Shaping a minibinder against 7,8-dihydroneopterin aldolase

A bulky tryptophan on a helix stands out at this site on bacterial 7,8-dihydroneopterin aldolase, near a strand edge and a loop containing glycines and positively charged residues. The binder is a 91-residue miniprotein. All structures and outcomes here are computed rather than measured, with each effect judged by comparing predicted interfaces.

Target sequence: MSRDIVYIRDLQVETIIGIYDWERKIKQTVSIDIEMATDIAKAAKSDNIEDALNYKAVGKRIIKLVADSEYQLIETMVETIAQIVLKEFNVNWLRLRVSKPGALRGAKDVGIVIERQNAE

Starting binder: GKKYRAKIIKRYPNGYAQRFFVEADSIKELKEDVKEFVEYIIKDYSEDGEKIKKEVTEDEKNLKITVKGDSFTLKAKLYSEKEQKKFKELQ

In silico complex, binder last:
């Protein structure tokens, strides 16, 4: 199925993440990428910002959630972000990646990608 | 919010990096936490057989640690007084 996407790439947020003792005290930077299905055609026809997905508001909401959080698992963080975006914004499908840059020796990053959609 | 902040960057030869931020309510506490974390990193790489060289520059309000291993470098530095003032304003 083909769909139009609004995206945010490499949204970097400082947060507490992980299970080790030092991870409970020391902030790390995580990188967040999100793709959100949206109706581009309607906004393009009207040229009215009210018809477009408010990606600024989405970004601000994600930053606040993550920066204020102290998750142990990236799995919990990524699922929580997804459910909030689906619930609080007019978004019915998304793909979300949360990663920790440099967390594995030699790797660019380590992270999780999920795809979620509203049930209907 | 915490009053003082330090930044730690661990870099690999391929250009990738991991960034950490340590926060505390006193310079003494901040230095202790930074040193503890740096020693944890050194131990981890030493147990993998890496040769480690550490250089420390410190005075009453400042700490800078540079670590060089076979597969990484690490720099830890407390925020300057100007940077700490800006950090407190954002809290």
């Amino acid at each position: 199925m083909s769909r139009d996407i609004v995206y945010i790439r490499d949204l970097q947020v400082e947060t507490i993440i992980g299970i080790y003792d030092w991870e409970r005290k020391i902030k790390q930077t995580v990188s967040i990428d999100i793709e959100m299905a949206t109706d581009i055609a309607k906004a393009a026809k009207s040229d009215n910002i009210e018809d477009a997905l408010n990606y600024k508001a989405v970004g601000k909401r994600i930053i606040k959630l993550v920066a204020d959080s102290e998750y142990q698992l990236i799995e919990t963080m990524v699922e929580t972000i997804a459910q909030i975006v689906l619930k609080e914004f007019n978004v019915n499908w998304l793909r979300l990646r949360v990663s920790k840059p440099g967390a594995l020796r030699g790797a660019k990053d380590v992270g999780i990608v999920i795809e979620r959609q509203n049930a209907e | 919010g915490k009053k003082y902040r330090a930044k730690i960057i661990k870099r690999y030869p391929n250009g990738y990096a991991q960034r950490f931020f340590v926060e505390a309510d006193s310079i003494k506490e901040l230095k202790e936490d930074v040193k503890e974390f740096v020693e944890y990193i050194i131990k981890d790489y030493s147990e993998d057989g890496e040769k480690i060289k550490k250089e420390v520059t410190e005075d009453e309000k400042n700490l800078k640690i540079t670590v060089k291993g076979d597969s990484f470098t690490l720099k830890a530095k407390l925020y300057s007084e100007k940077e700490q003032k800006k950090f407190k304003e954002l809290q």

At the start, the binder's second strand pairs with the target's backbone at K27, and its first helix lies against the target's W22, I26 and R105. Each round modifies the reference, meaning the best design so far.

What does A to V at position 17, in the binder's second strand, do? Computed binding goes down. Alanine only grazes the target's P101 and G102, valine makes no lasting contact, and binder Y12 loses its hold on G102. The branched side chain may disturb its neighbours indirectly.

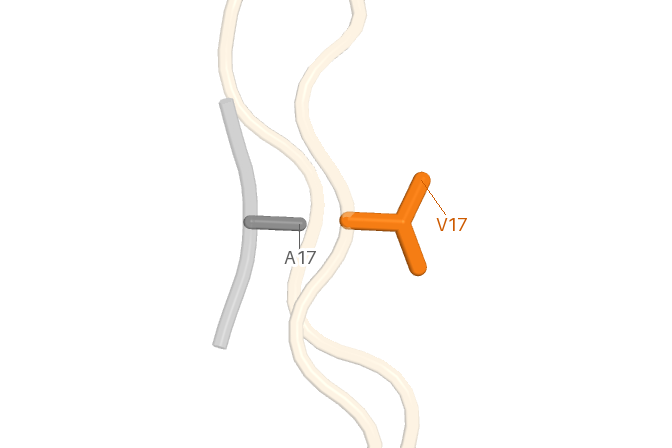
A to V at position 17, with no target residue near enough to draw; close-ups show old side chains gray, new ones orange and target residues blue. Throughout, dashed lines are the polar contacts of just the one model drawn; the text follows the consensus of the predictions, so the two can differ.

How does Y to M at position 16, in the same strand, fare with I to V at loop position 52? The pair is predicted to bind worse. Tyrosine rests against the target's A107 and K108, whereas methionine meets G102 and K108. Binder Q18 gains a hydrogen bond to G102 as Y12 loses that residue. Position 52 stays off the interface, but neither replacement can be blamed alone.

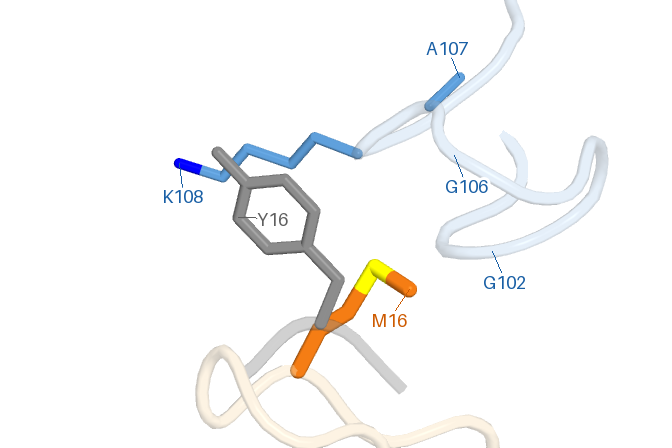
Y to M at position 16, with target G102, G106, A107 and K108.

What follows from R to M at position 19, also in the second strand? Predicted binding holds about level, and the starting design stays. Arginine brushes the target's K27, Q28 and T29, while methionine pairs with T29 backbone to backbone, a bond that needs no particular side chain.

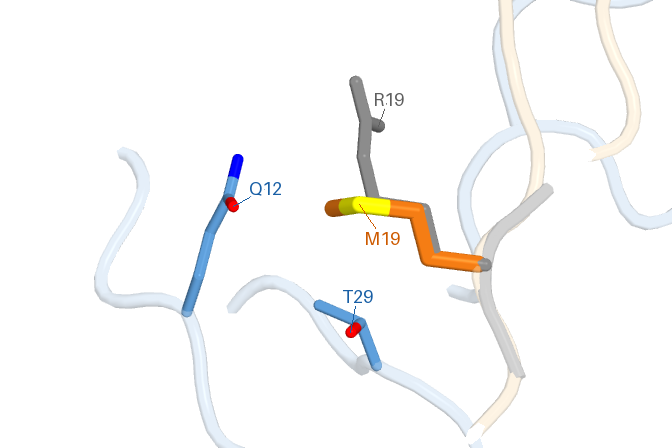
R to M at position 19, with target Q12 and T29.

And F to K at position 20, next along the strand? This design is predicted to bind worse. Lysine reaches the same target residues as phenylalanine, W22, I26 and Q28, but brings a charge to a largely nonpolar patch, which probably costs it. Binder Y12 also stops leaning on G102, though Q18 gains a hydrogen bond there.

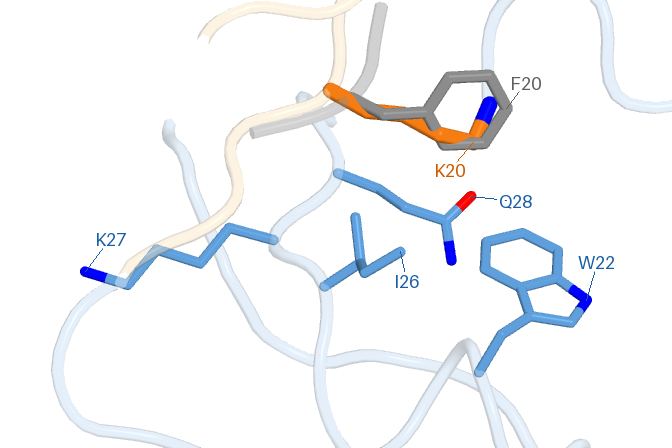
F to K at position 20, with target W22, I26, K27 and Q28.

What if Q to F at position 18 accompanies E to D at position 23, both in the second strand? Down goes computed binding. Phenylalanine lies against the target's P101 and G102 but cannot make glutamine's hydrogen bond to Q28. The shorter aspartate keeps the salt bridge to target K27 without glutamate's packing, and binder Y12 loses G102. The cost cannot be divided between the replacements.

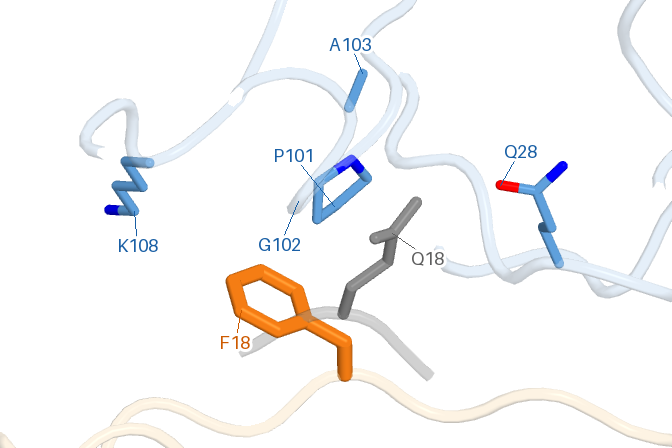
Q to F at position 18, with target Q28, P101, G102, A103 and K108.

How does the binder take N to V at position 14, in the loop joining its first two strands? It is predicted to bind worse. Asparagine's faint contact with target G106 disappears, along with binder Y12's contacts to G102. Asparagine accommodates tight turns more readily than valine, so the loop's shape may be responsible.

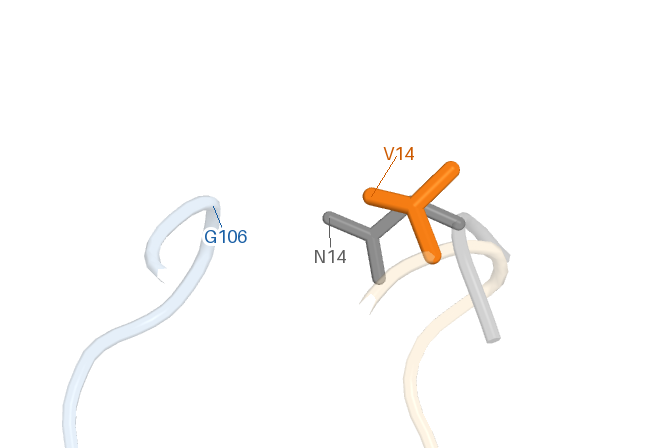
N to V at position 14, with target G106.

What comes of Y to Q at position 12, in the first strand, together with S to T at loop position 71? Computed binding goes up, and both enter the reference. Tyrosine touches and hydrogen-bonds to the target's G102. Glutamine instead bonds to the backbone of L104 and G106 and rests against R105. Its amide can both donate and accept hydrogen bonds, which suits exposed loop backbone. Position 71 stays clear of the target, making glutamine the likelier cause, though it is not tested alone.

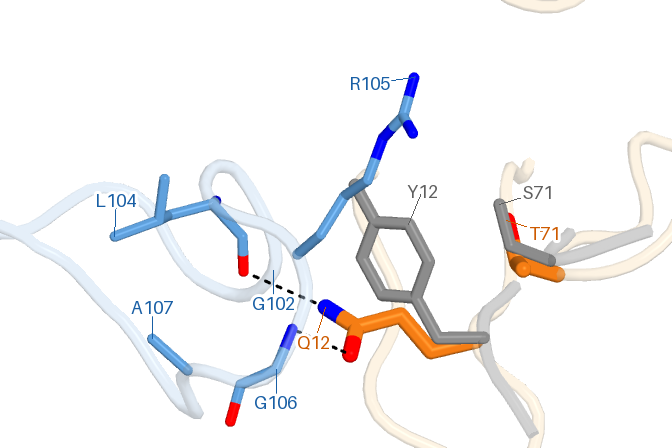
Y to Q at position 12 and S to T at position 71, with target G102, L104, R105, G106 and A107.

What is the effect of E to N at position 23, in the second strand? The prediction is for worse binding. Glutamate lies along the target's K27 and forms a salt bridge with it, while the shorter, neutral asparagine hardly reaches it. That attraction apparently outweighs glutamate's proximity to the target's negatively charged E14.

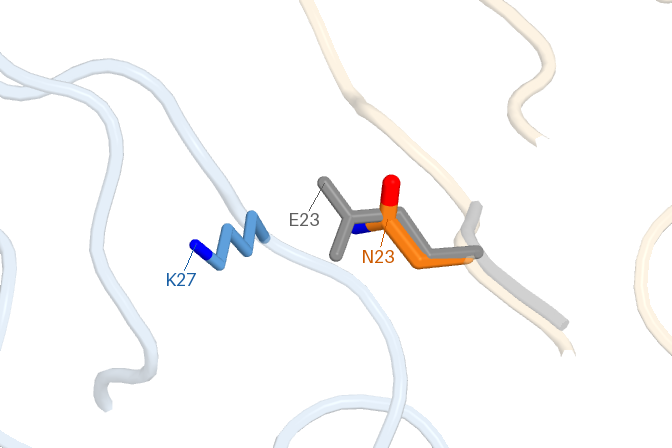
E to N at position 23, with target K27.

Where does F to Y at position 21, in the same strand, lead? Computed binding hardly moves, so phenylalanine stays. Both rings lie against the target's E14, and both residues pair with the backbone of K27. The added hydroxyl finds no partner on the target.

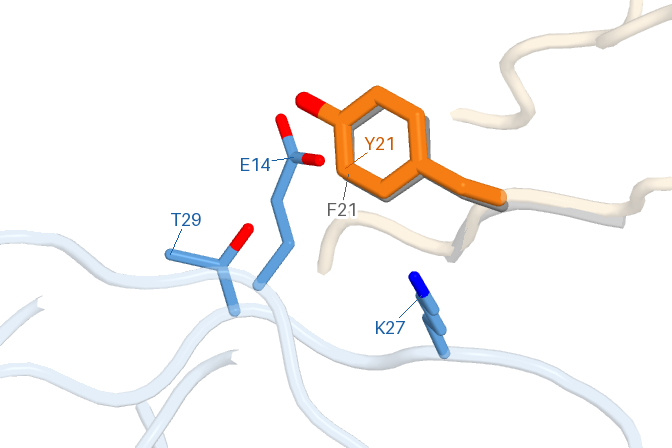
F to Y at position 21, with target E14, K27 and T29.

How about F to L at position 20? The design is predicted to bind better and becomes the reference. Leucine keeps the target's I26 and Q28 but gives up W22. Meanwhile, binder Q12 gains a hydrogen bond to the backbone of A107, R19 gains one to T29, and D33 forms a salt bridge with target K25. Unlike lysine, leucine keeps the patch nonpolar, and being smaller than phenylalanine it may let neighbours settle closer.

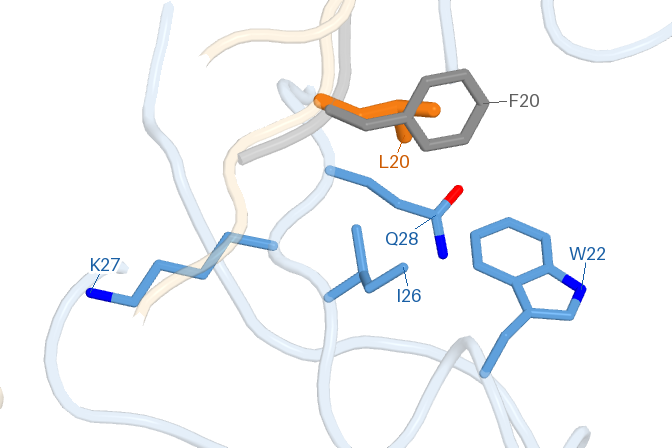
F to L at position 20, with target W22, I26, K27 and Q28.

What does D to E at position 48, in the first helix, change? Predicted binding is much the same, and aspartate stays. Its salt bridge with the target's R105 fades to a glancing contact with the longer glutamate, suggesting that this bridge contributes little.

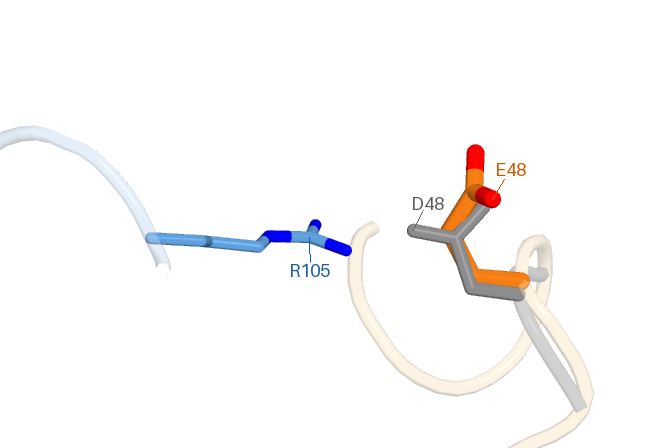
D to E at position 48, with target R105.

What happens with Q to L at position 12 plus A to V at position 17? Computed binding goes down. Leucine rests against the target's G102, but its side chain cannot reproduce glutamine's hydrogen bonds to the backbone of G106 and A107. Position 17 skims P101 and G102 either way. The lost bonds are the likelier explanation, though this round cannot separate the replacements.

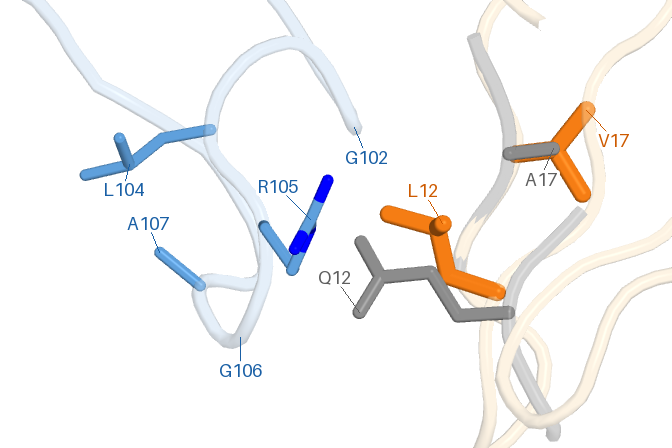
Q to L at position 12 and A to V at position 17, with target G102, L104, R105, G106 and A107.

And Q to M at position 12 with Q to L at position 18? This pair is predicted to bind far worse. Methionine forfeits the bonds to the target's G106 and A107 and scarcely meets G102. Leucine trades glutamine's snug fit against G102 and A103 for faint contacts with Q28, P101 and G102. Both positions loosen their grip on the same loop, and their shares of the loss are unknown.

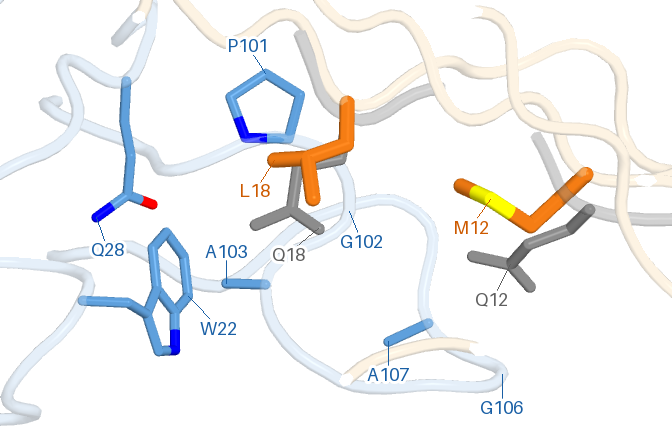
Q to L at position 18 and Q to M at position 12, with target W22, Q28, P101, G102, A103, G106 and A107.

What does A to V at position 17 do alone in the present reference? Computed binding is essentially unchanged, and alanine stays. Both residues only skim the target's P101 and G102. This points to leucine at position 12 as the main cost when the two were combined. Since valine hurts the starting design, its effect evidently depends on its surroundings.

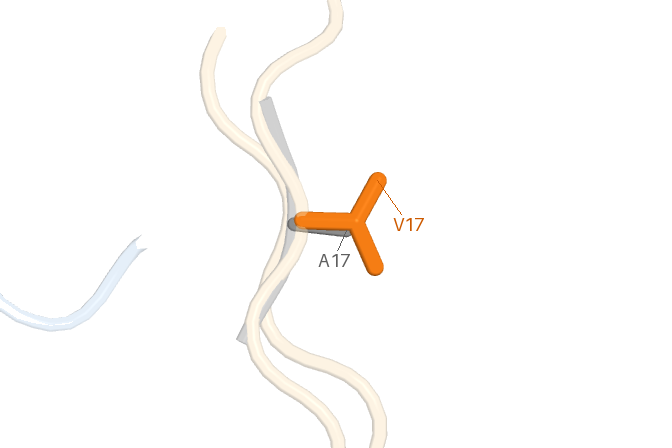
A to V at position 17, with no target residue near enough to draw.

How does R to L at position 19 fare alongside E to D at position 36, in the first helix? The pair is predicted to bind about as well and is not kept. Leucine preserves arginine's hydrogen bonds to the target's T29, which use the binder's backbone. The shorter aspartate loses glutamate's salt bridge to target K25, with no evident net cost.

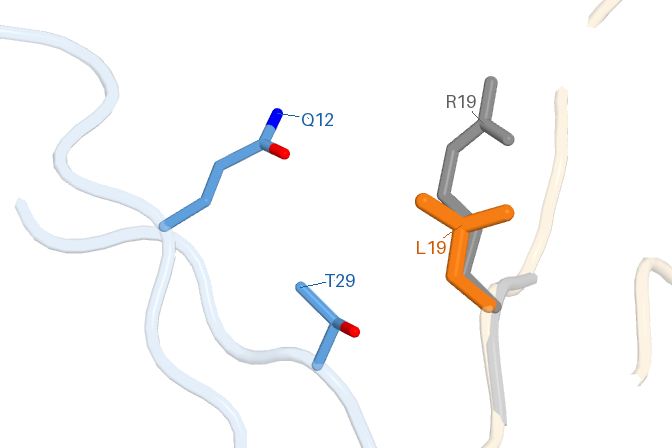
R to L at position 19, with target Q12 and T29.

What about R to N at position 5, in the first strand? Computed binding drops sharply. Arginine forms a salt bridge with the target's E14, whereas asparagine, short and uncharged, makes no stable contact. Binder R19 also loses a hydrogen bond to T29, and L20 leaves Q28 while touching W22. The bridge may therefore help hold the whole strand pairing in place.

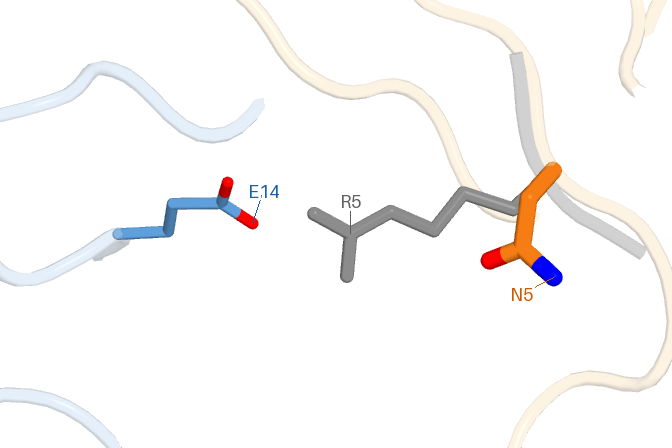
R to N at position 5, with target E14.

What results from Y to A at position 16? The binder is predicted to bind better, and alanine joins the reference. It keeps tyrosine's contact with the target's K108 and gives up A107. Binder Q12 and N14 gain hydrogen bonds to the backbone of L104 and G106, respectively. Removing bulk plausibly lets the binder's turn approach the target loop, room that the long methionine tried earlier may not have offered.

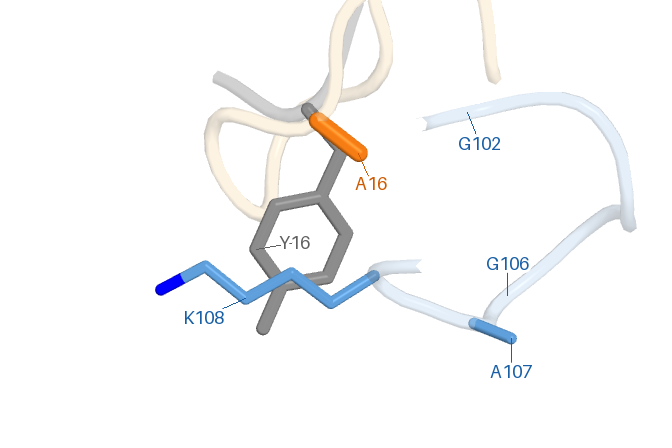
Y to A at position 16, with target G102, G106, A107 and K108.

How do K to Q at position 10, in the first strand, and D to Q at position 48 work together? Predicted binding stays roughly where it is, and neither is adopted. Position 10 loses its hydrogen bond to the backbone of target G102, and binder Q12 loses those to L104 and A107. Position 48 swaps its salt bridge with target R105 for a hydrogen bond, and binder Y45 adds another. Gains and losses may offset each other.

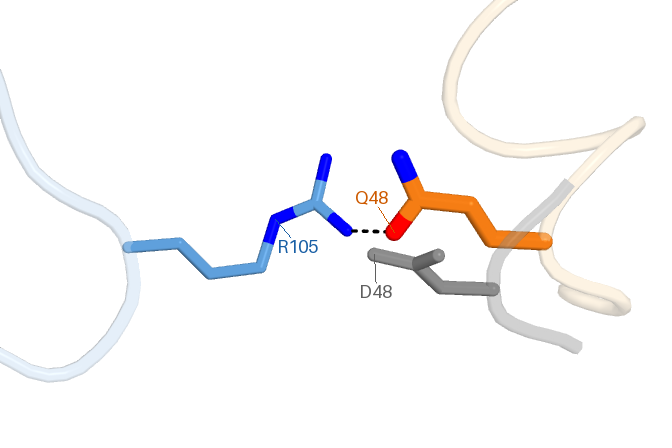
D to Q at position 48, with target R105.

What does Q to M at position 18 bring? There is no clear change in computed binding, so glutamine stays. Methionine keeps the contacts with the target's G102 and A103 and also reaches W22. An unbranched, flexible side chain seems to fit here whether polar or not.

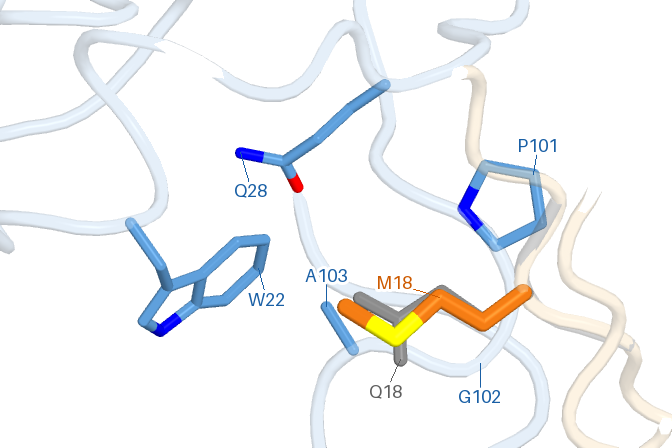
Q to M at position 18, with target W22, Q28, P101, G102 and A103.

The best design overall carries Y to Q at position 12, Y to A at position 16, F to L at position 20 and S to T at position 71. It is predicted to bind far better than the start, with a confidently modelled interface.

Final binder: GKKYRAKIIKRQPNGAAQRLFVEADSIKELKEDVKEFVEYIIKDYSEDGEKIKKEVTEDEKNLKITVKGDTFTLKAKLYSEKEQKKFKELQ

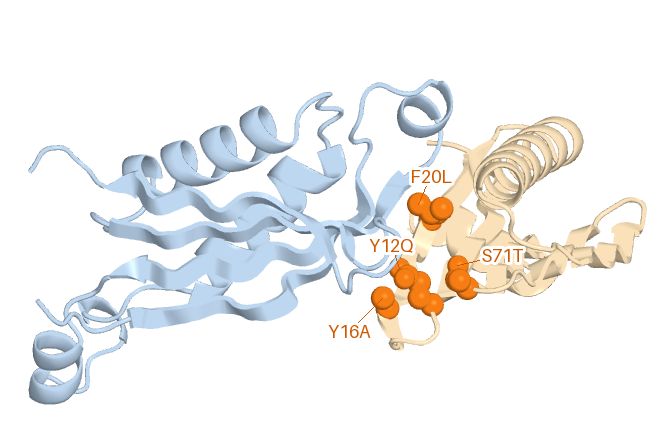
The final complex, with the target pale blue, the binder pale orange and the side chains that differ from the start as orange spheres.

Along the target's strand edge, the predictions favor backbone pairing through binder positions 19 and 21, both of which tolerate the side chains tried. They favor complementary charges alongside: arginine at position 5 for the target's E14 and glutamate at position 23 for its K27. Around the target's W22 and I26, they favor nonpolar cover, with leucine at position 20 supported by binder V22, F37 and Y40.

At the target loop from G102 to K108, the predictions favor glutamine at position 12 and asparagine at position 14 for bonding to backbone, a small residue at position 16, and a flexible, unbranched one at position 18. The salt bridges from binder positions 36 and 48 appear less important. The choices to avoid are short neutral residues at positions 5 and 23, lysine at position 20, nonpolar replacements at positions 12 and 14, and bulk at position 16.